# Minibinder substitutions at the SsgB interface

The target is sporulation-specific cell division protein SsgB.

Target sequence: MSTDIEQFVEARLVSATPRMPSIPATLHYDRRDPFAVRMTFPAPATLEGVDVCWLFARDLLAAGLREPEGDGDVRVRPYGFDRTVLEFHAPEGAAVVHVHSREIRRFLEATSELVPLGLEHLQFDLDHGLAELMRDAC

Starting binder sequence: MTREELIAKVGIVIAAYRTGGFSAASEEAIDEITDEDLDLLPEKYAKVIRKILPEVRRRRRERRRRRR

Folding the sequences together gives this model.
Amino acid sequence: MSTDIEQFVEARLVSATPRMPSIPATLHYDRRDPFAVRMTFPAPATLEGVDVCWLFARDLLAAGLREPEGDGDVRVRPYGFDRTVLEFHAPEGAAVVHVHSREIRRFLEATSELVPLGLEHLQFDLDHGLAELMRDAC
Amino acid sequence: MTREELIAKVGIVIAAYRTGGFSAASEEAIDEITDEDLDLLPEKYAKVIRKILPEVRRRRRERRRRRR
């Protein structure tokens, strides 16, 4: 039943001003969906007033700690010595947040204890994978 | 390719289809699946993967051209 990791993190929103307001976010990982992670922003913290969810590859997040990764809707890169930048691109615009790299690393370590990177296939179930495809997108 | 190896790569394809991001490792796995390999799966699974795999590959090509 408890097959997932949830980690609350502070995300700092990049804006036109030098202020980077803090918004709450949560990183999620479920061993039954071993290749993917989710980052969610609660409704009070979003401009649209609804919960926002981004699904992306765990290996993209891991690689993005070390070097710029991704060329699609989610892009991840290190910034300075202690921050990780995540860019979320949608047709209506992009959101860019900074998260402390230590938090990303802690999350990835916790997920790796559940399912080691590179061994996701041992947890992957084809029926579950197809069920995820049949669900409406988040 | 063995059935186990194929299932692992299929997992990567499904994740790539569902997500907005790729890494170099996941892109290599996507390239290794042939149409013939999919015959190792029961038809209900093979049918779905045949549908989504070209879409994943097309998205990758388009993203590589856009440069950002």

All structures and binding outcomes here are computational estimates, and none has been measured.

## The loop after helix 1

The first variant changes binder threonine 19 to leucine and tyrosine 45 to glutamine. Its predicted hold on the target is neither tighter nor looser, so the starting design remains the baseline, the best design so far and the parent of the next variant. Leu19 keeps the threonine's contacts with target Leu55 and Phe56 and adds Ala36 and Ala57. On helix 4, Gln45 preserves the hydrogen bond to target Asp127 and still lies against Leu126 and Leu130.

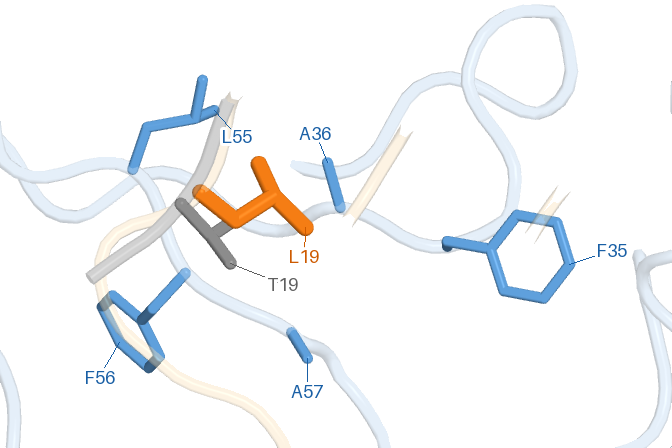
Threonine 19 to leucine near target Ala36, Leu55, Phe56 and Ala57, with the old side chain gray, the new one orange and target residues blue. These views use one predicted model apiece and draw its polar contacts as dashes; a bond that most other predictions lack is treated as absent in the text.

With serine 23 to lysine and arginine 68 to tyrosine, predicted binding is diminished. Ser23, in the binder's loop, hydrogen-bonds to target Asp59, whereas Lys23 meets target Val50 in a different binding pose. Tyr68, at the binder's previously free end, only grazes target Leu47 and Glu92. A long, positive side chain apparently cannot stand in for the short hydroxyl, even beside an acid.

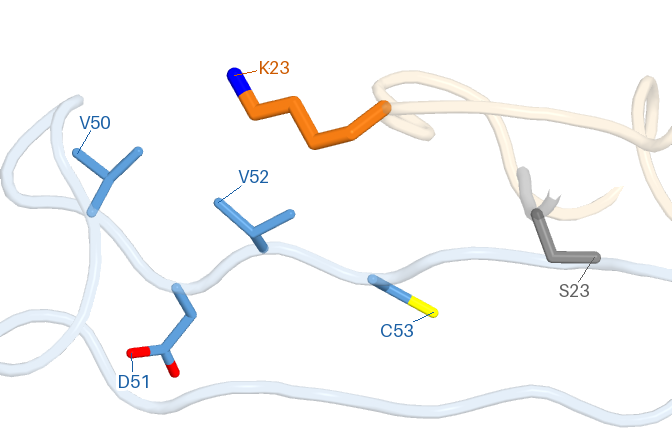
Serine 23 to lysine near target Val50 to Cys53, with the old binder laid onto the new pose.

If serine 23 to tyrosine and lysine 44 to alanine are applied, binding is expected to go down. Tyr23 loses the hydrogen bond to target Asp59 and finds no lasting partner, while Ala44 gives up faint contacts with target Asp127 and Leu130. The binder shifts and sheds some packing on target Leu55, Gly72 and Leu133. This again suggests that Ser23 helps set the pose.

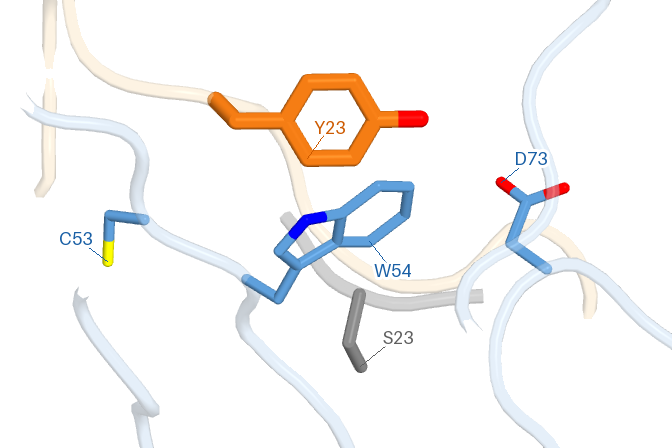
Serine 23 to tyrosine with target Cys53, Trp54 and Asp73, the old binder overlaid on the new pose.

## Helices 1 and 4 and the target's C-terminal region

For arginine 18 to lysine with arginine 68 to glutamine, the computed verdict is destabilizing for binding. Arg18, on binder helix 1, forms salt bridges with both Asp33 and Glu132 of the target, but lysine keeps only the one to Asp33. Binder position 68 makes no stable contact in either form. The likelier cause is thus the loss of arginine's broad guanidinium group, which can span two acids.

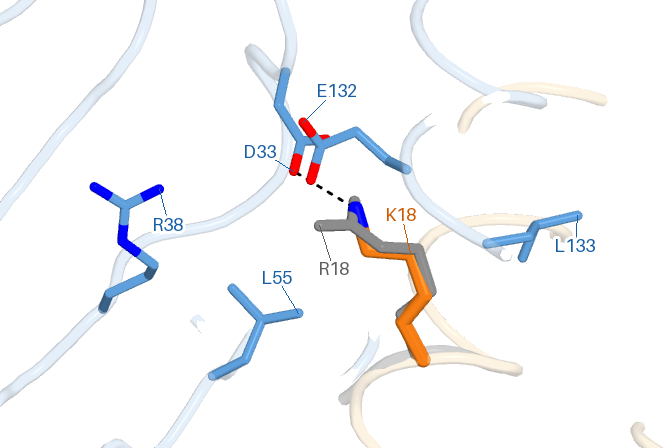
Arginine 18 to lysine among target Asp33, Arg38, Leu55, Glu132 and Leu133.

Alanine 25 to tyrosine is evaluated with tyrosine 45 to isoleucine, and the prediction is unfavorable. Binder position 25, on helix 2, stays at the fringe of the interface. Ile45 retains target Leu126 but loses Leu130 and the hydrogen bond to Asp127. Glutamine kept both in a neutral variant, so this position seems to need reach and a polar tip.

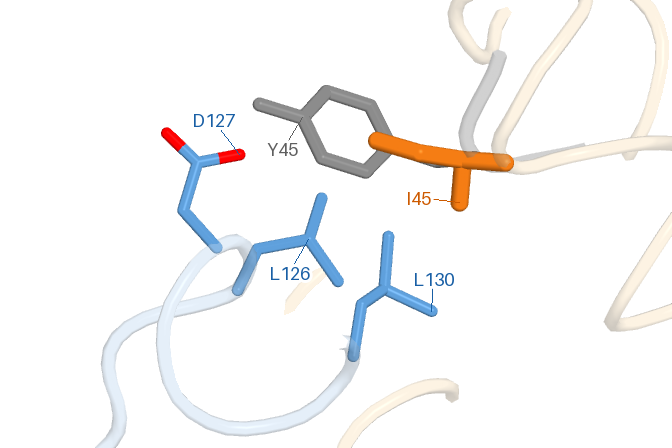
Tyrosine 45 to isoleucine beside target Leu126, Asp127 and Leu130.

Changing isoleucine 7 to phenylalanine and isoleucine 14 to histidine makes the modelled hold looser. Both sit on binder helix 1. Phe7 trades target Phe124 for Leu126. His14 keeps target Gly129 and Leu133, adds Phe124 and hydrogen-bonds to the Gly129 backbone. These gains do not explain the decline, though a polar ring may be a poor match for this largely nonpolar patch.

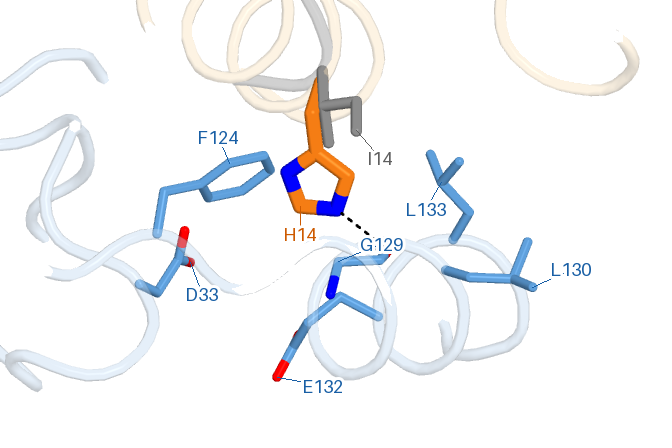
Isoleucine 14 to histidine near target Phe124, Gly129, Leu130 and Leu133.

In the variant with isoleucine 14 to threonine and serine 26 to lysine, predicted binding is preserved. Thr14, branched like isoleucine but smaller, stays on target Leu133 and lets go of Gly129. On binder helix 2, Lys26 rests against target Asp59, which the serine only brushed. The substitutions may each be harmless, or they may offset one another.

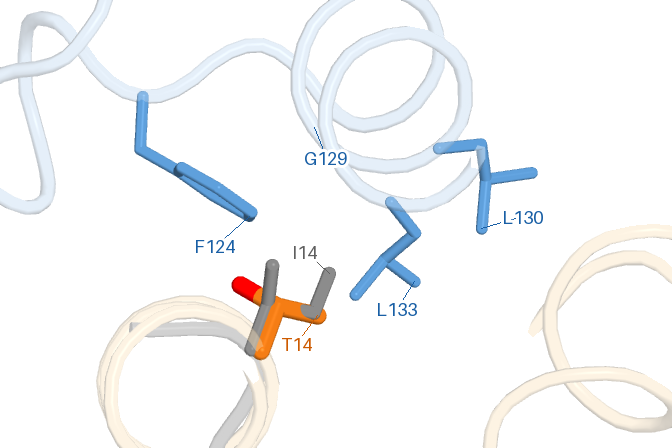
Isoleucine 14 to threonine near target Phe124, Gly129, Leu130 and Leu133.

## Helix 1 and the loop around target Phe35 and Asp59

If the binder takes glycine 11 to leucine and tyrosine 17 to leucine, binding is predicted to stay flat. Leu11 fills space among target Phe35, His121, Phe124 and Leu126, and Leu17 maintains the contact with target Leu133. Meanwhile, binder Arg18 loses its salt bridge to target Glu132, and binder Ile7 leaves target Phe124. These losses may cancel the new hydrophobic packing.

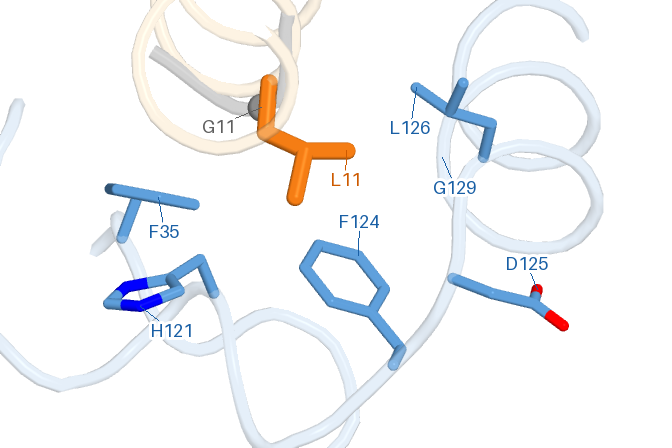
Glycine 11 to leucine among target Phe35, His121, Phe124 and Leu126.

Alanine 8 to histidine with isoleucine 12 to lysine is computed to be stabilizing for binding. Ala8 reached only target His121, while His8 also meets Phe35, Gly118 and Glu120 and hydrogen-bonds to that glutamate. Lys12 lies against target Phe35, as the isoleucine did. A ring that both packs and hydrogen-bonds is a plausible source of the gain, but neither substitution is tested alone. Both are carried forward in the new baseline.

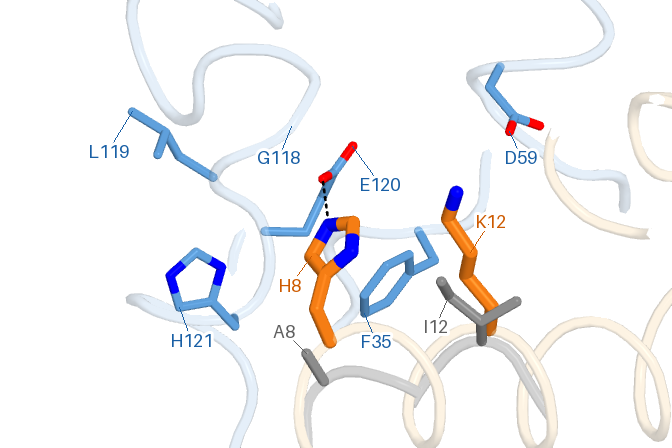
Alanine 8 to histidine and isoleucine 12 to lysine near target Phe35, Asp59, Gly118, Glu120 and His121.

Lysine 12 to tyrosine and glycine 21 to asparagine are evaluated on this baseline, and the prediction is strongly unfavorable. Tyr12 still contacts target Phe35. In the binder's loop, Gly21 made a backbone hydrogen bond to target Ala57, but Asn21 bonds instead to the backbone of target Leu55, Asp73 and Val74. Neighboring Gly20 loses its own bonds to Leu55 and Asp73, suggesting that the new side chain competes with the loop's backbone for the same partners.

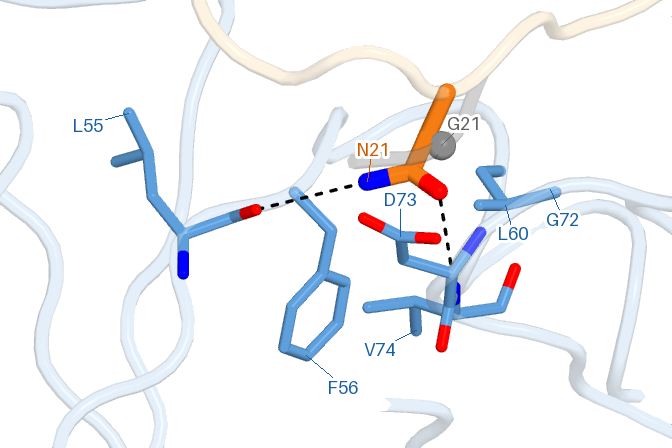
Glycine 21 to asparagine near target Leu55, Phe56, Asp73 and Val74.

Changing serine 23 to lysine and arginine 63 to asparagine leaves the predicted hold far looser. The pair removes the serine's hydrogen bond to target Asp59 and a salt bridge from binder helix 4 to target Asp71. The variant cannot be placed reliably on the target, so its contacts are unknown. Losing both polar anchors at once may be the reason.

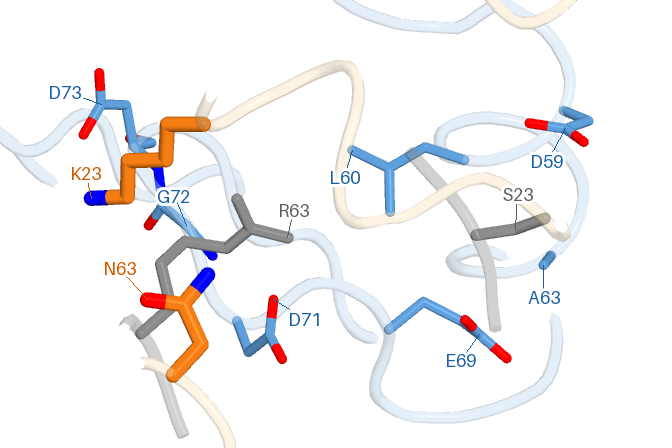
Serine 23 to lysine and arginine 63 to asparagine near target Asp59 and Asp71, with the variant laid onto the earlier design's pose.

## The target's acidic residues and strands

With glutamate 4 to phenylalanine and arginine 18 to tyrosine, modelled binding is diminished. Phe4, early in binder helix 1, still touches target His121 but loses the glutamate's hydrogen bond to it. Tyr18 hydrogen-bonds to target Asp33, yet being uncharged it replaces neither the salt bridge there nor the one to Glu132. At one or both sites, aromatic packing seems a poor exchange for polar pairing.

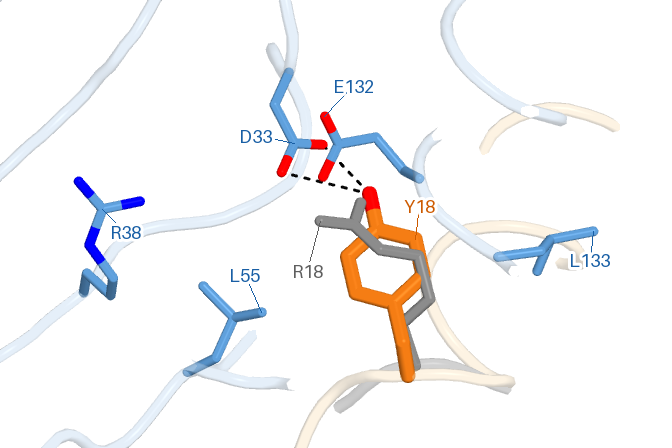
Arginine 18 to tyrosine among target Asp33, Arg38, Leu55, Glu132 and Leu133.

If serine 26 to aspartate and leucine 41 to valine are applied, binding is expected to drop. In this baseline Ser26 hydrogen-bonds to target Asp59, and Asp26 puts a negative charge beside that acid instead. Binder loop position 41 only skims target Leu126 with either side chain. Repulsion is the likely explanation, consistent with the earlier tolerance of lysine at position 26.

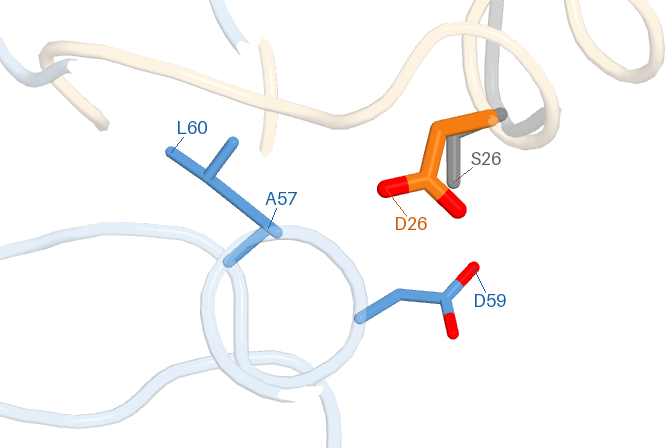
Serine 26 to aspartate beside target Ala57, Asp59 and Leu60.

For lysine 12 to histidine with phenylalanine 22 to tyrosine, the computed verdict is neutral, and the baseline stands. His12 keeps the contact with target Phe35, so lysine itself appears dispensable. In the binder's loop, Tyr22 exchanges packing against target Ala57 for glancing contacts with Ala57, Asp59, Leu60 and Gly70. Its added hydroxyl finds no steady hydrogen bond to the target.

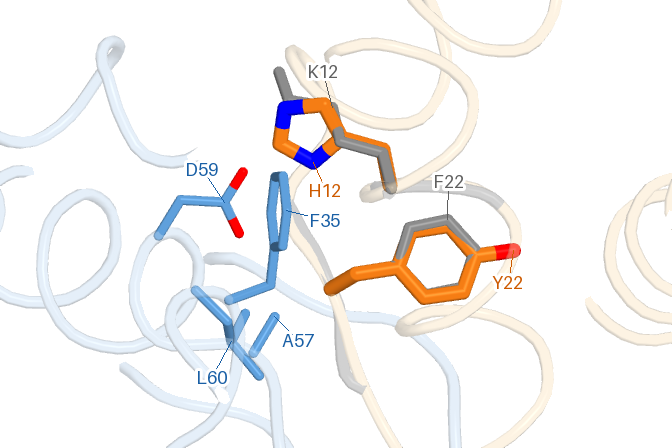
Phenylalanine 22 to tyrosine and lysine 12 to histidine near target Phe35, Ala57, Asp59 and Leu60.

Lysine 12 to glutamate is evaluated with arginine 68 to tyrosine, and the prediction is strongly unfavorable. Glu12 remains on target Phe35 but brings a negative charge near Asp59, while Tyr68 has no stable partner. Hydrogen bonds from binder Glu4 to target His121 and from binder Gly20 to target Leu55 also disappear. As at position 26, an acid close to Asp59 looks costly.

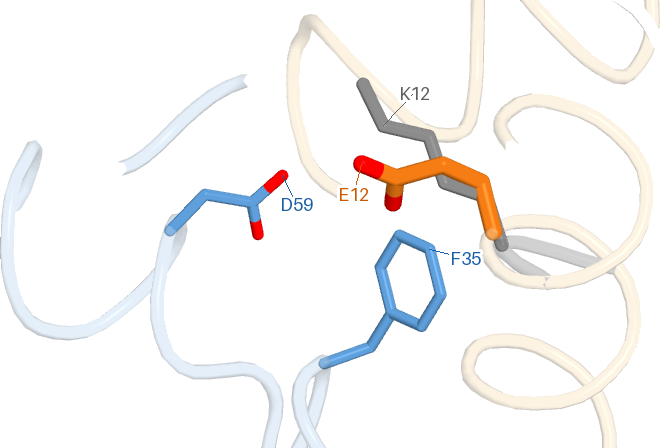
Lysine 12 to glutamate beside target Phe35 and Asp59.

Changing glycine 20 to tryptophan and lysine 44 to histidine makes the modelled hold much looser. Trp20 keeps the backbone hydrogen bonds to target Leu55, Asp73 and Val74 and adds packing against Trp54 and Asp73. His44 loses the salt bridge that Lys44 makes with target Asp127 in this baseline. The cost could come from that lost charge pair, from strain where the loop had a flexible glycine, or from both.

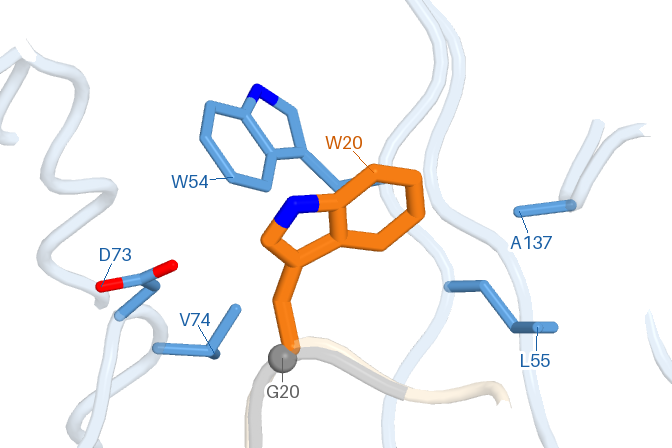
Glycine 20 to tryptophan near target Trp54, Leu55, Asp73 and Val74.

## The contact face of helix 1

With isoleucine 7 to valine and arginine 18 to glutamate, predicted binding is greatly diminished. No dependable bound arrangement emerges, so only the old contacts offer clues. Binder Ile7 had just marginal contact with target His121 and Phe124, whereas Arg18 bridged target Asp33 and Glu132. A glutamate between those acids would probably turn attraction into repulsion.

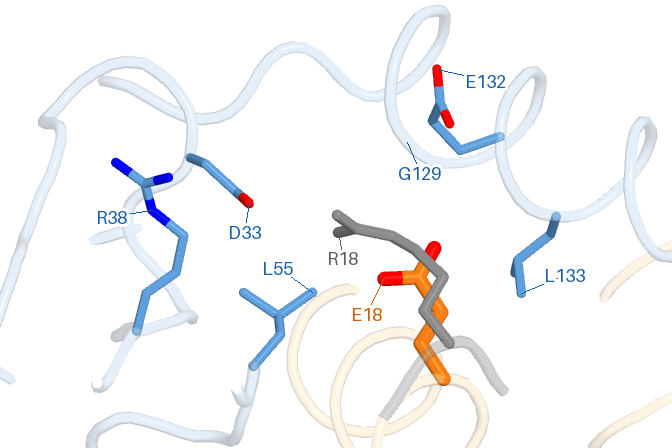
Arginine 18 to glutamate with target Asp33, Arg38, Leu55, Glu132 and Leu133.

If the binder takes isoleucine 14 to leucine and arginine 68 to leucine, binding is predicted to go down. Leu14 adds target Phe124 and Leu130 to the existing Gly129 and Leu133 contacts, and Leu68 makes no lasting contact. However, binder Gly20 loses its backbone bonds to target Leu55 and Asp73. Together with the histidine and threonine variants, this hints that a beta-branched side chain at position 14 seats the binder better.

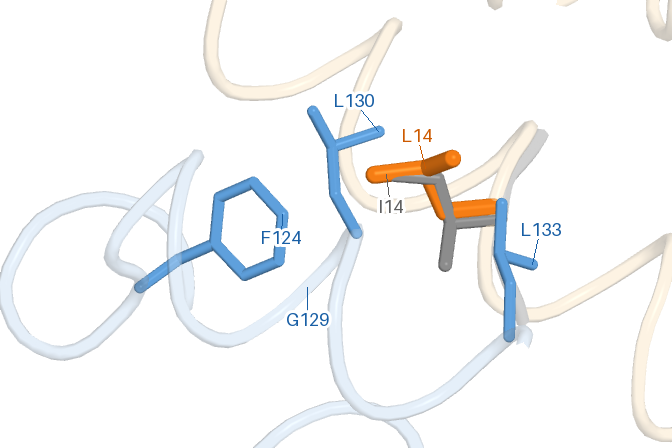
Isoleucine 14 to leucine among target Phe124, Gly129, Leu130 and Leu133.

Lysine 12 to tyrosine with phenylalanine 22 to valine is computed to be strongly stabilizing for binding, and both substitutions enter the baseline. Tyr12 lies against target Asp59 as well as Phe35, while Val22 keeps the contact with target Ala57 using much less bulk. The smaller residue may make room for the tyrosine, although the modest contact changes do not fully explain so large a gain. The result also suggests that Asn21 was the liability in the earlier Tyr12 variant.

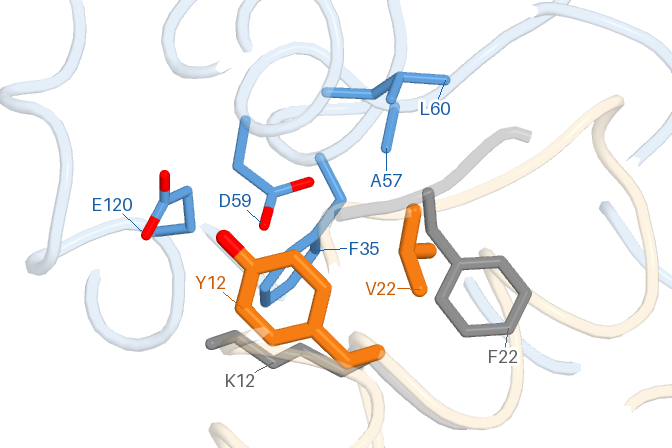
Phenylalanine 22 to valine and lysine 12 to tyrosine near target Phe35, Ala57, Asp59 and Leu60.

## The whole interface

The best design overall carries alanine 8 to histidine, isoleucine 12 to tyrosine (by way of lysine) and phenylalanine 22 to valine. It is predicted to bind far better than the starting design, and its interface is modelled with confidence.

Final binder sequence: MTREELIHKVGYVIAAYRTGGVSAASEEAIDEITDEDLDLLPEKYAKVIRKILPEVRRRRRERRRRRR

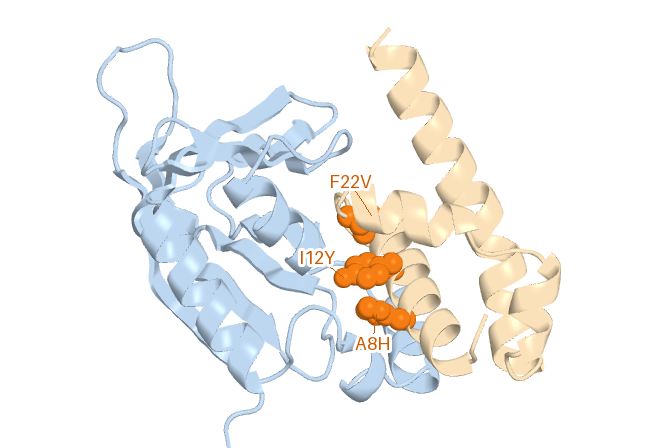
The whole final complex, with the target pale blue, the binder pale orange and side chains that differ from the start as orange spheres.

On binder helix 1, the predictions favor rings with polar groups around target Phe35: histidine at 8, bonding to target Glu120, and tyrosine at 12, paired with a compact valine at loop position 22. They favor arginine at 18, between target Asp33 and Glu132, and a beta-branched residue at 14, against target Leu133.

In and just after the loop, they favor glycines at 20 and 21, whose backbone bonds to the target's strands, and serines at 23 and 26, which bond to target Asp59. On helix 4, they favor a long hydrogen-bonding side chain at 45 for target Asp127, with positive residues at 44 and 63 facing target Asp127 and Asp71, respectively. Because the substitutions come in pairs, these preferences for single positions are inferences.

The predictions disfavor acids at binder positions 12, 18 and 26, and larger replacements for Gly20, Gly21 or Ser23. They also give no reward for extra packing that comes at the expense of the loop's backbone hydrogen bonds or an existing salt bridge.